Student: My target is the bacterial ribonuclease VapC: MALRLSLDTSFLIDLQRERLKSERDGPAHRFLRRHADAELFLSTVALGEFAEGFADTEDAIVRAVREQHTLVAIDEATALTYAGILRRLRRSGRLIGTNDLWIGVSSLTHGLAVVTANPEHFRRIDGLHVIAHREQGP

My starting design is an 82-residue minibinder: MDLEEALEELYDEMKEAYREALEEVEESEDPSSDELYEVYLEFREEFLERAKERGLAVAEGGSGYLKIYALDDLVDFVEKLR

Predicted complex (target, then binder):
């Protein structure tokens, strides 16, 4: 059964690092091969974080990454869900980074699993399916 | 044959022409990442069309794994310009 995957910034950075080092059998590439039929999504927040590393957001690499993924924007349902989850996290003393929370909540409200190098914070979001690509076997 | 193997075979059929087109742009007198990106787009459209003709299930609204191979090659050629 095909997964619907929201790729976190850390996954994109891992994947790009593997490309630049010609390490096309690293954890990020292996994850994508294992999920060859997966539908790939990208939060506009994660896109912004990834694109910041380039001198020009019209760089061909940035454009190709945008093209290969269905973009997920922050809609009203995501914003209201974010507020509720943030309140719960603050009450319990388990705050996570703002951008991670936006990425995680937008993934949750769109029924997507988030793929990340940093699963611990995302796992604080109740109901979110979190996949740690670095923890997958060879 | 599983889906991954079928898509790999399709990419193998197309990759030499794709890489040659990227190389032609990269070796031109005034190479640009815009031109490399256009070659990538043409490849992606043709790859998806051929996959559809073969009945291979490629996810709508996203990319199958093998569109990642095309991006890998694009990155290789873009980095040569830098």

Where do they meet?

Tutor: The binder's second helix lies along target R63, A64, E67 and Q68. Its third crosses hydrophobic target L32 and I61, beside positively charged R19, R24 and R33. All structures and binding effects here are computed predictions, not measurements. Edits always refer to the binder, and each mutant is compared with the current lead.

Student: Loop residue A59 touches target E39, and third-helix L71 touches target R19. Which direction does predicted binding move with A59P+L71M?

Tutor: Upward, making this the current lead. P59 contacts target D37, A38 and E39, while M71 reaches target I61 and A64 as well as R19. Proline may steady the loop and flexible methionine may fit better, but their contributions can't be separated.

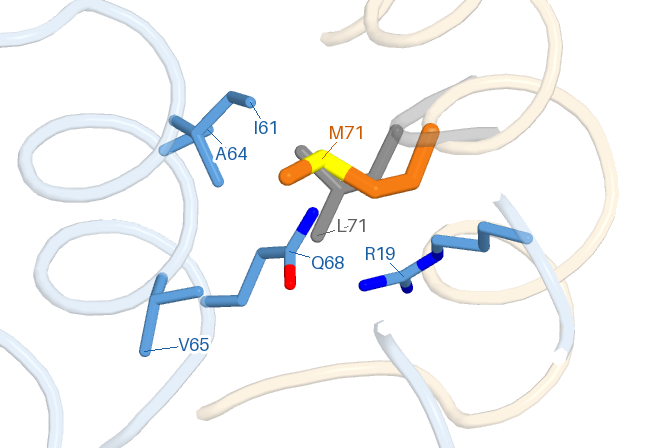
L71M near target R19, I61 and A64, with the old side chain gray, the new one orange and target residues blue. Each close-up shows one of several predicted models, with close polar atoms joined by dashes; some don't hold up in repeat predictions, and the text doesn't count them.

Student: Second-helix Y37 rests on target R63 and A64. Third-helix D72 forms a salt bridge with target R19 and a hydrogen bond with H29. What's the likely effect of Y37L+D72L?

Tutor: Likely a large loss in predicted binding. The model finds no convincing complex. An aromatic ring and a charged contact disappear together, so either could be responsible.

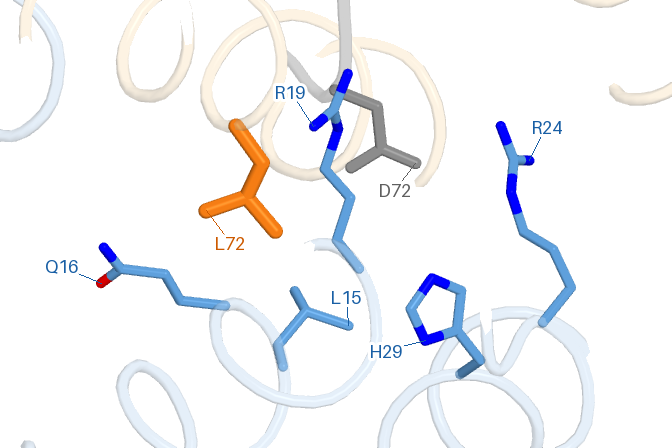
D72L near target R19, R24 and H29.

Student: S33, on the second helix, only grazes target A60 and R63. Can S33Q be regarded as beneficial for engaging the target?

Tutor: Yes, it is predicted to be beneficial, and we keep it. Q33 lies against target A60 and hydrogen-bonds to its backbone, which serine is probably too short to reach.

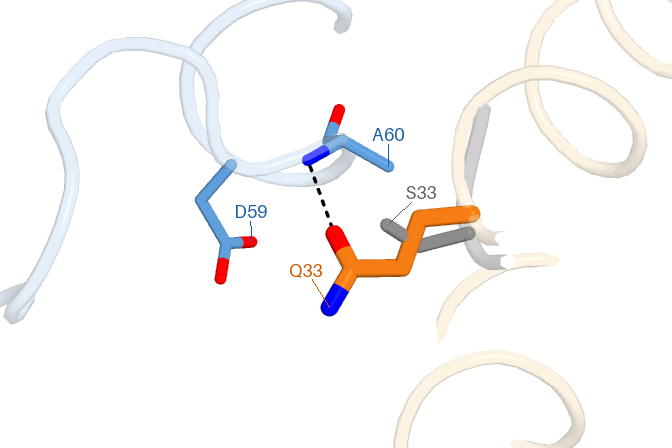
S33Q near target D59 and A60.

Student: Y37 covers target R63 and A64. On the third helix, Y69 brushes target R33, and V75 contacts target R19 and I61. Is predicted binding preserved in Y37F+Y69K+V75A?

Tutor: Yes, essentially preserved, so the current lead stands. F37 keeps both contacts, suggesting the hydroxyl is dispensable. K69 finds no lasting partner, and A75 and binder V78 both lose target I61, at little net cost.

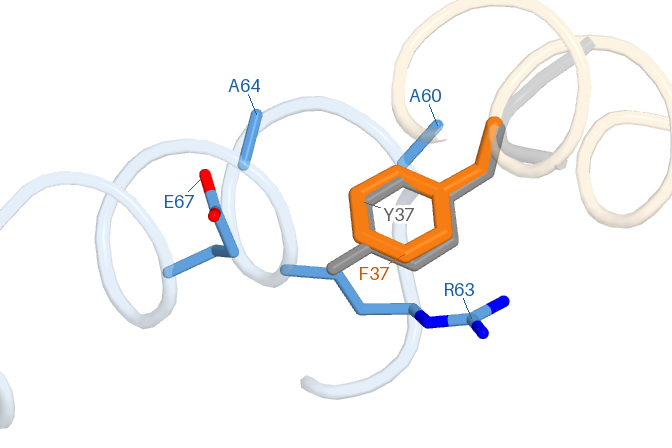
Y37F near target R63 and A64.

Student: M71 sits against target R19, I61 and A64, and Y37 against target R63 and A64. Is Y37D+M71E something I'd regret ordering, binding-wise?

Tutor: Probably; predicted binding gets far worse, with no reliable placement of the binder. Despite the nearby arginines, both acids would face partly nonpolar surface, where shedding water is likely costly.

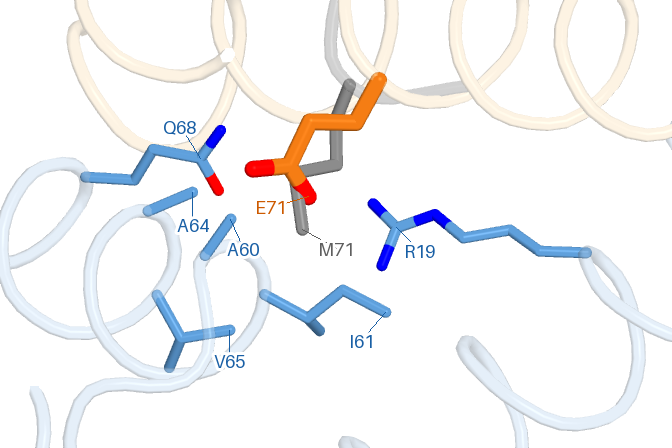
M71E, overlaid on the earlier design's pose, near target R19, I61 and A64.

Student: Third-helix L66 has no regular target contact, while D72 pairs with target R19 and R24 and hydrogen-bonds to H29. Is L66Q+D72A predicted to bind weaker than the current lead, or stronger?

Tutor: Much weaker, according to the prediction, and the binding arrangement becomes uncertain. Alanine removes those polar contacts, but glutamine might instead disturb the binder's own packing.

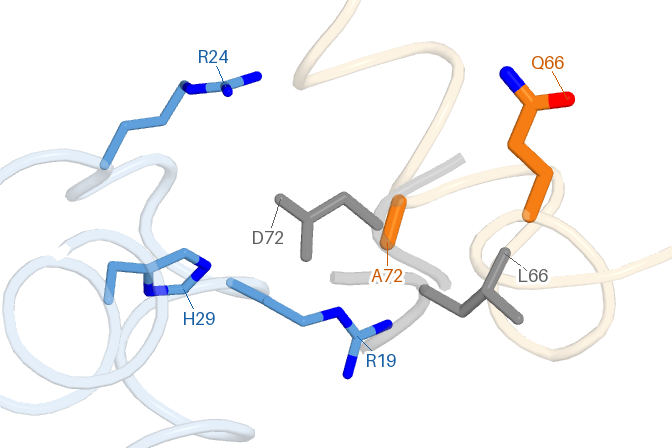
D72A and L66Q, with target R19, R24 and H29.

Student: Third-helix I68 nestles against target H29, L32 and R33. Which direction does predicted binding move with I68E?

Tutor: Downward. E68 gains a salt bridge with target R33 but loses L32. That ion pair apparently doesn't repay the lost hydrophobic contact.

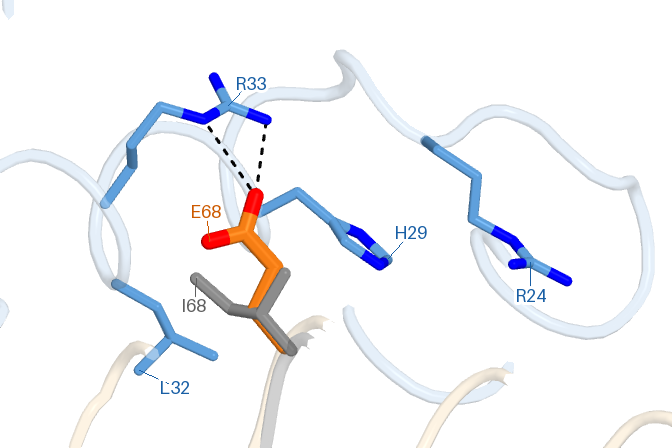
I68E near target H29, L32 and R33.

Student: Second-helix L48 has no persistent target contact. Third-helix K67 touches target L32, L40, Q68 and H69, hydrogen-bonds to H69, and lies near R19's like charge. M71 meets target R19, I61 and A64. What's the likely effect of L48I+K67S+M71F?

Tutor: Likely no real change, so none is kept. I48 stays uninvolved. S67 retains only target Q68 and a backbone hydrogen bond with target R19, while F71 adds target V65 and Q68. Less repulsion and a broader ring may offset the lysine's lost contacts.

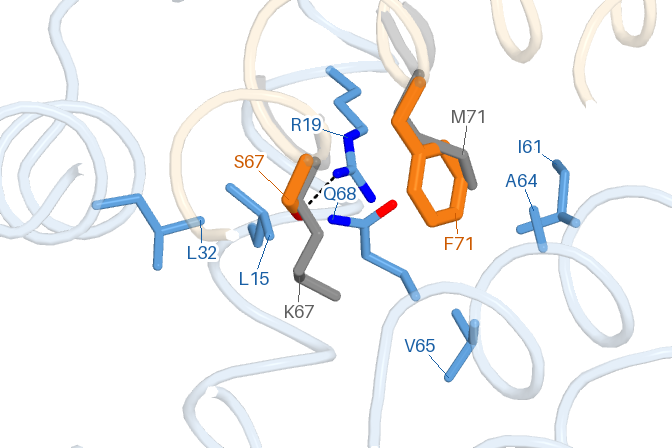
K67S and M71F near target R19, I61, V65 and Q68.

Student: Second-helix E45 and loop residue G61 lack steady target partners. K67 has the contacts just described, and I68 touches target H29, L32 and R33. Can E45K+G61N+K67S+I68E be regarded as beneficial?

Tutor: Yes, the prediction improves, and all four enter the current lead. K45 has no stable partner, N61 hydrogen-bonds to target T70, and S67 to target Q68. E68 now contacts target L15, H29 and L32 and takes over binder D72's salt bridge with target R19. Removing the lysine may let the glutamate settle differently than it does alone, though no single edit can be credited.

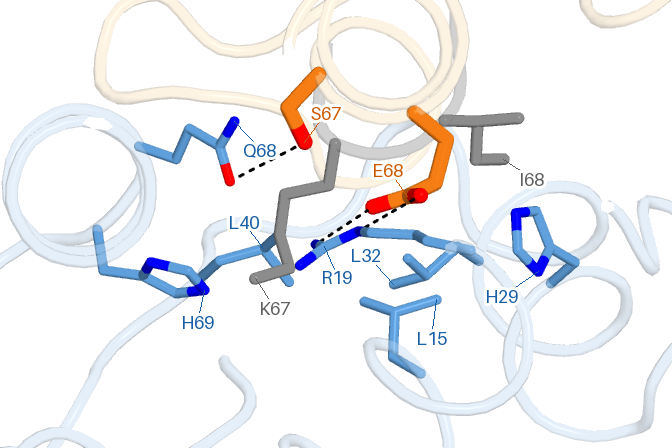
K67S and I68E near target L15, R19, H29, L32 and Q68.

Student: Loop residue S63 skims target A36, A38 and L40, and G64, starting the third helix, skims target L32 and L40. E68 has those new contacts, and M71 touches target R19, I61, A64 and Q68. Is modelled binding preserved in S63G+G64S+E68A+M71F?

Tutor: No, it's predicted to be reduced. G63 makes little contact, S64 hydrogen-bonds to the target backbone, and F71 adds target V65. However, A68 keeps only target L32, and binder Y65 loses target R33 and A36. Those losses may outweigh the gains.

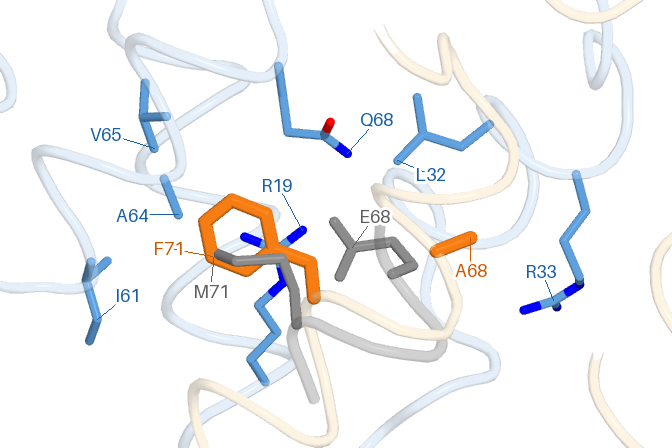
M71F and E68A near target R19, L32, I61 and V65.

Student: Second-helix Y40 touches target A64 and hydrogen-bonds to Q68. Third-helix Y65 lies across target L32, R33 and A36. Would I regret ordering Y40N+Y65H?

Tutor: Probably; modelled binding falls sharply, leaving no trustworthy complex. The smaller, polar replacements presumably cover these patches poorly, though either could dominate.

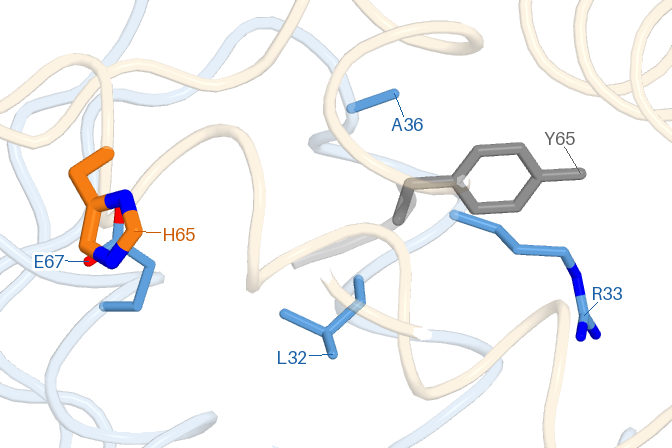
Y65H, overlaid on the earlier design's pose, near target L32, R33 and A36.

Student: P59 contacts target D37 and E39, S63 and G64 lightly touch the surface around target L40, and S67 hydrogen-bonds to target Q68. Is P59F+S63Y+G64M+S67H expected to bind weaker or stronger?

Tutor: Much weaker in the prediction, with no dependable docking. Four larger side chains around one turn may overcrowd it.

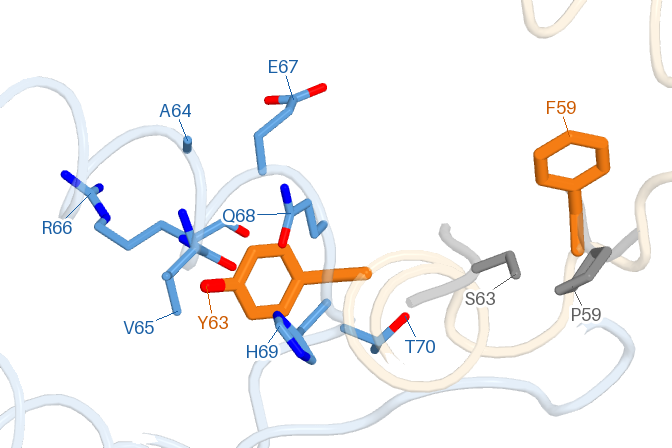
S63Y and P59F, overlaid on the earlier design's pose, with target E67, Q68, H69 and T70.

Student: Y40 has its contacts with target A64 and Q68. Which direction does predicted binding move with Y40R alone?

Tutor: Steeply downward, and the model cannot place the binder with confidence. Target E67 offers a nearby opposite charge, yet arginine seems a poor substitute for a ring lying on target A64.

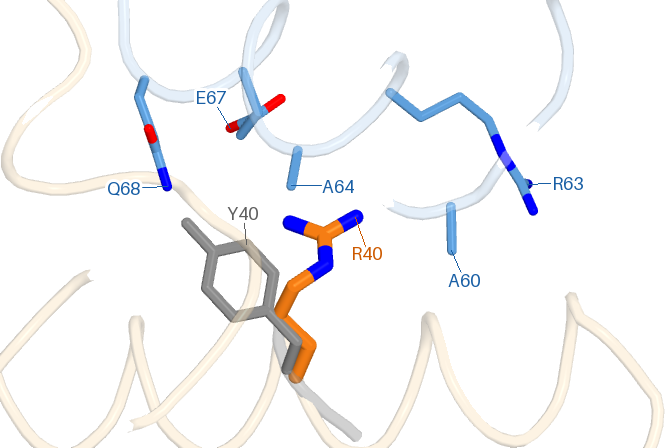
Y40R, overlaid on the earlier design's pose, near target A64, E67 and Q68.

Student: Second-helix R44 forms a salt bridge with target E67, and Y65 covers target L32, R33 and A36. What's the likely effect of R44N+Y65D?

Tutor: Likely a large loss, without a well-defined complex. Asparagine cannot make that salt bridge, and aspartate offers little nonpolar surface. Both mutants replacing Y65 fare badly, but neither isolates it.

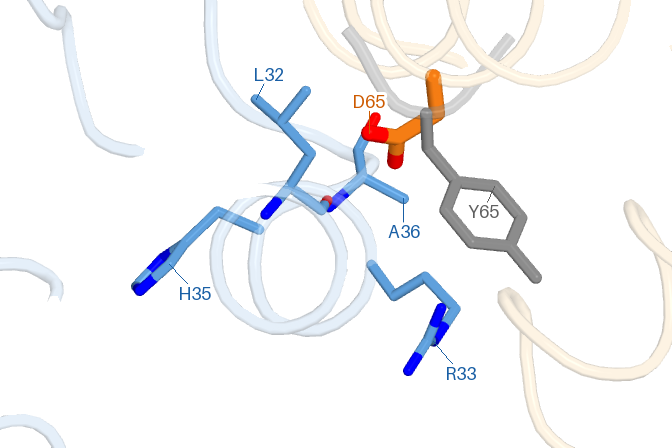
Y65D, overlaid on the earlier design's pose, near target L32, R33 and A36.

Student: D72 now pairs with target R24 and hydrogen-bonds to H29. Can D72L alone be regarded as beneficial?

Tutor: No, it is predicted to be inconsequential, and isn't kept. L72 leans on target R19 and R24, perhaps trading charge pairing for nonpolar contact. This casts suspicion on Y37L and L66Q in the earlier pairs, although D72 may have mattered more before E68 took over target R19.

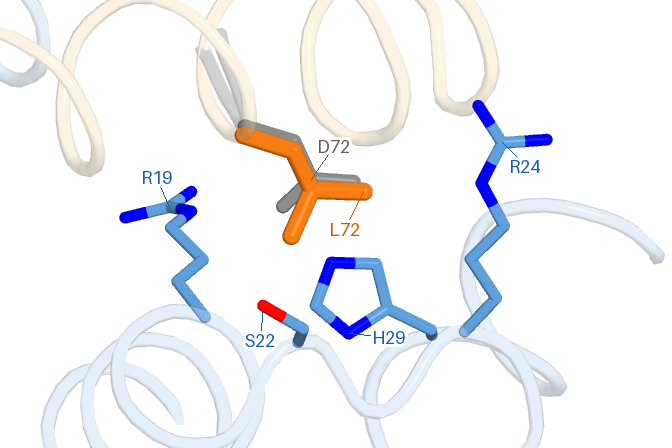
D72L near target R19, R24 and H29.

Student: Y37 rests on target R63 and A64 and hydrogen-bonds to R63's backbone. Is computed binding preserved in Y37E?

Tutor: No, it's greatly reduced in the prediction. E37 forms a salt bridge with target R63 but loses A64, and binder R44 loses target E67. With phenylalanine tolerated, and the leucine and aspartate mutants faring badly, the ring seems to be what counts.

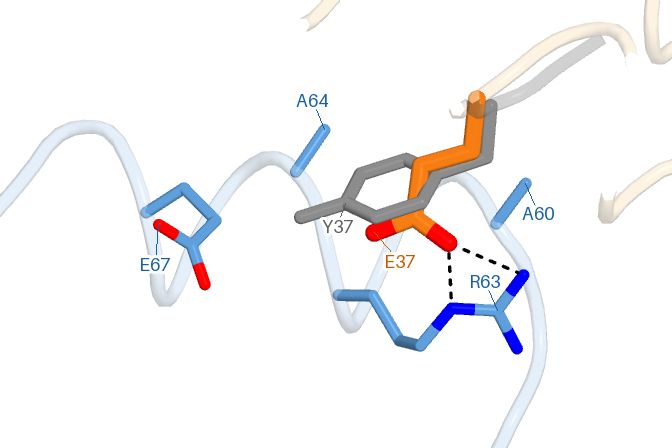
Y37E near target R63, A64 and E67.

Student: G64 only brushes target L32 and L40, while third-helix Y69 and A70 have no consistent target contact. Would I regret ordering G64P+Y69L+A70L?

Tutor: No, it improves predicted binding and becomes the current lead. P64 fits against target L32, A36, A38 and L40, while neither leucine engages the target. Binder E8 and E38 gain salt bridges with target R33 and R63, respectively. Proline suits a helix's start and plausibly fills this nonpolar patch, though the leucines could help indirectly.

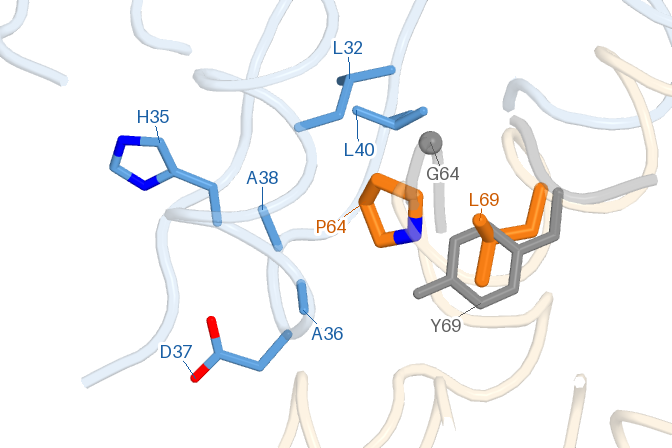
G64P and Y69L, with target L32, A36, A38 and L40.

Student: First-helix E8 pairs with target R33, and third-helix D76 with target R24. P59 touches target D37 and E39, and S63 hydrogen-bonds to target A36's backbone. Is E8M+P59A+S63L+D76I predicted to bind weaker or stronger?

Tutor: Weaker, as modelled. M8 has no settled target contact, and the other three merely graze the surface. Giving up two salt bridges and a hydrogen bond for so little packing may explain it.

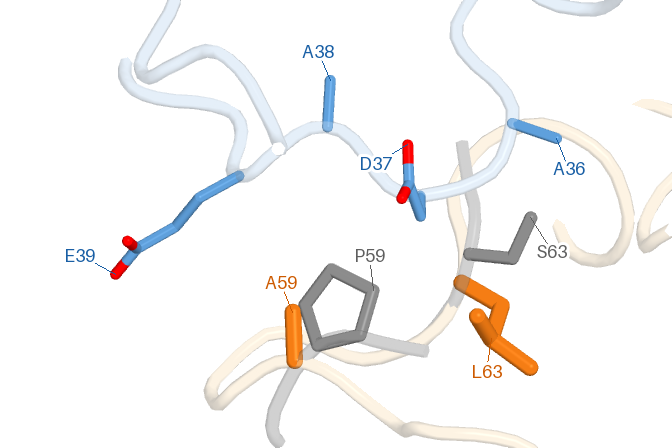
P59A and S63L near target A36, D37, A38 and E39.

Student: Which design comes out best overall?

Tutor: The one carrying S33Q+E45K+A59P+G61N+G64P+K67S+I68E+Y69L+A70L+L71M. It is predicted to bind far better than the start, with a confidently modelled interface: MDLEEALEELYDEMKEAYREALEEVEESEDPSQDELYEVYLEFRKEFLERAKERGLAVPENGSPYLSELLMDDLVDFVEKLR

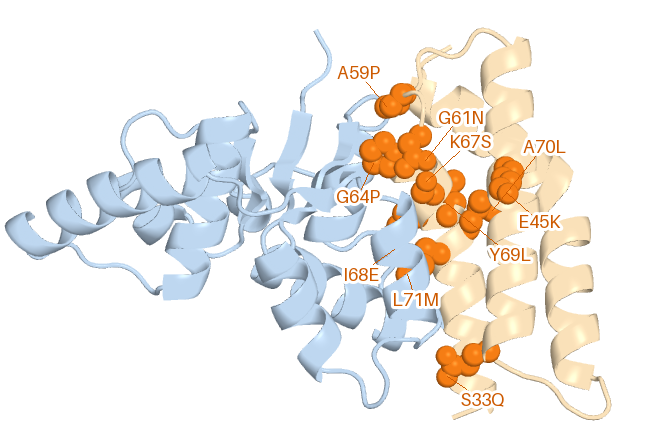
The final complex, with the target pale blue, the binder pale orange and side chains differing from the start as orange spheres.

Student: So what does this target want from a binder?

Tutor: The predictions favor aromatic rings at binder positions 37 and 40, over target A64, and glutamine at 33 to reach target A60's backbone. Evidence from combined edits also supports keeping binder Y65 and a compact P64 by target L32, methionine or phenylalanine at 71 over target I61, and P59 in the loop.

Around these, they favor binder R44 opposite target E67, and acids facing the target's arginines, although binder 72 also tolerates leucine. Glutamate at binder 68 is favored only in a combination that includes S67, where it reaches target R19 while still touching L32.

They argue against loading the binder's 59–67 turn with bulky residues, and against swapping its interface rings for charges, even when an opposite charge sits nearby.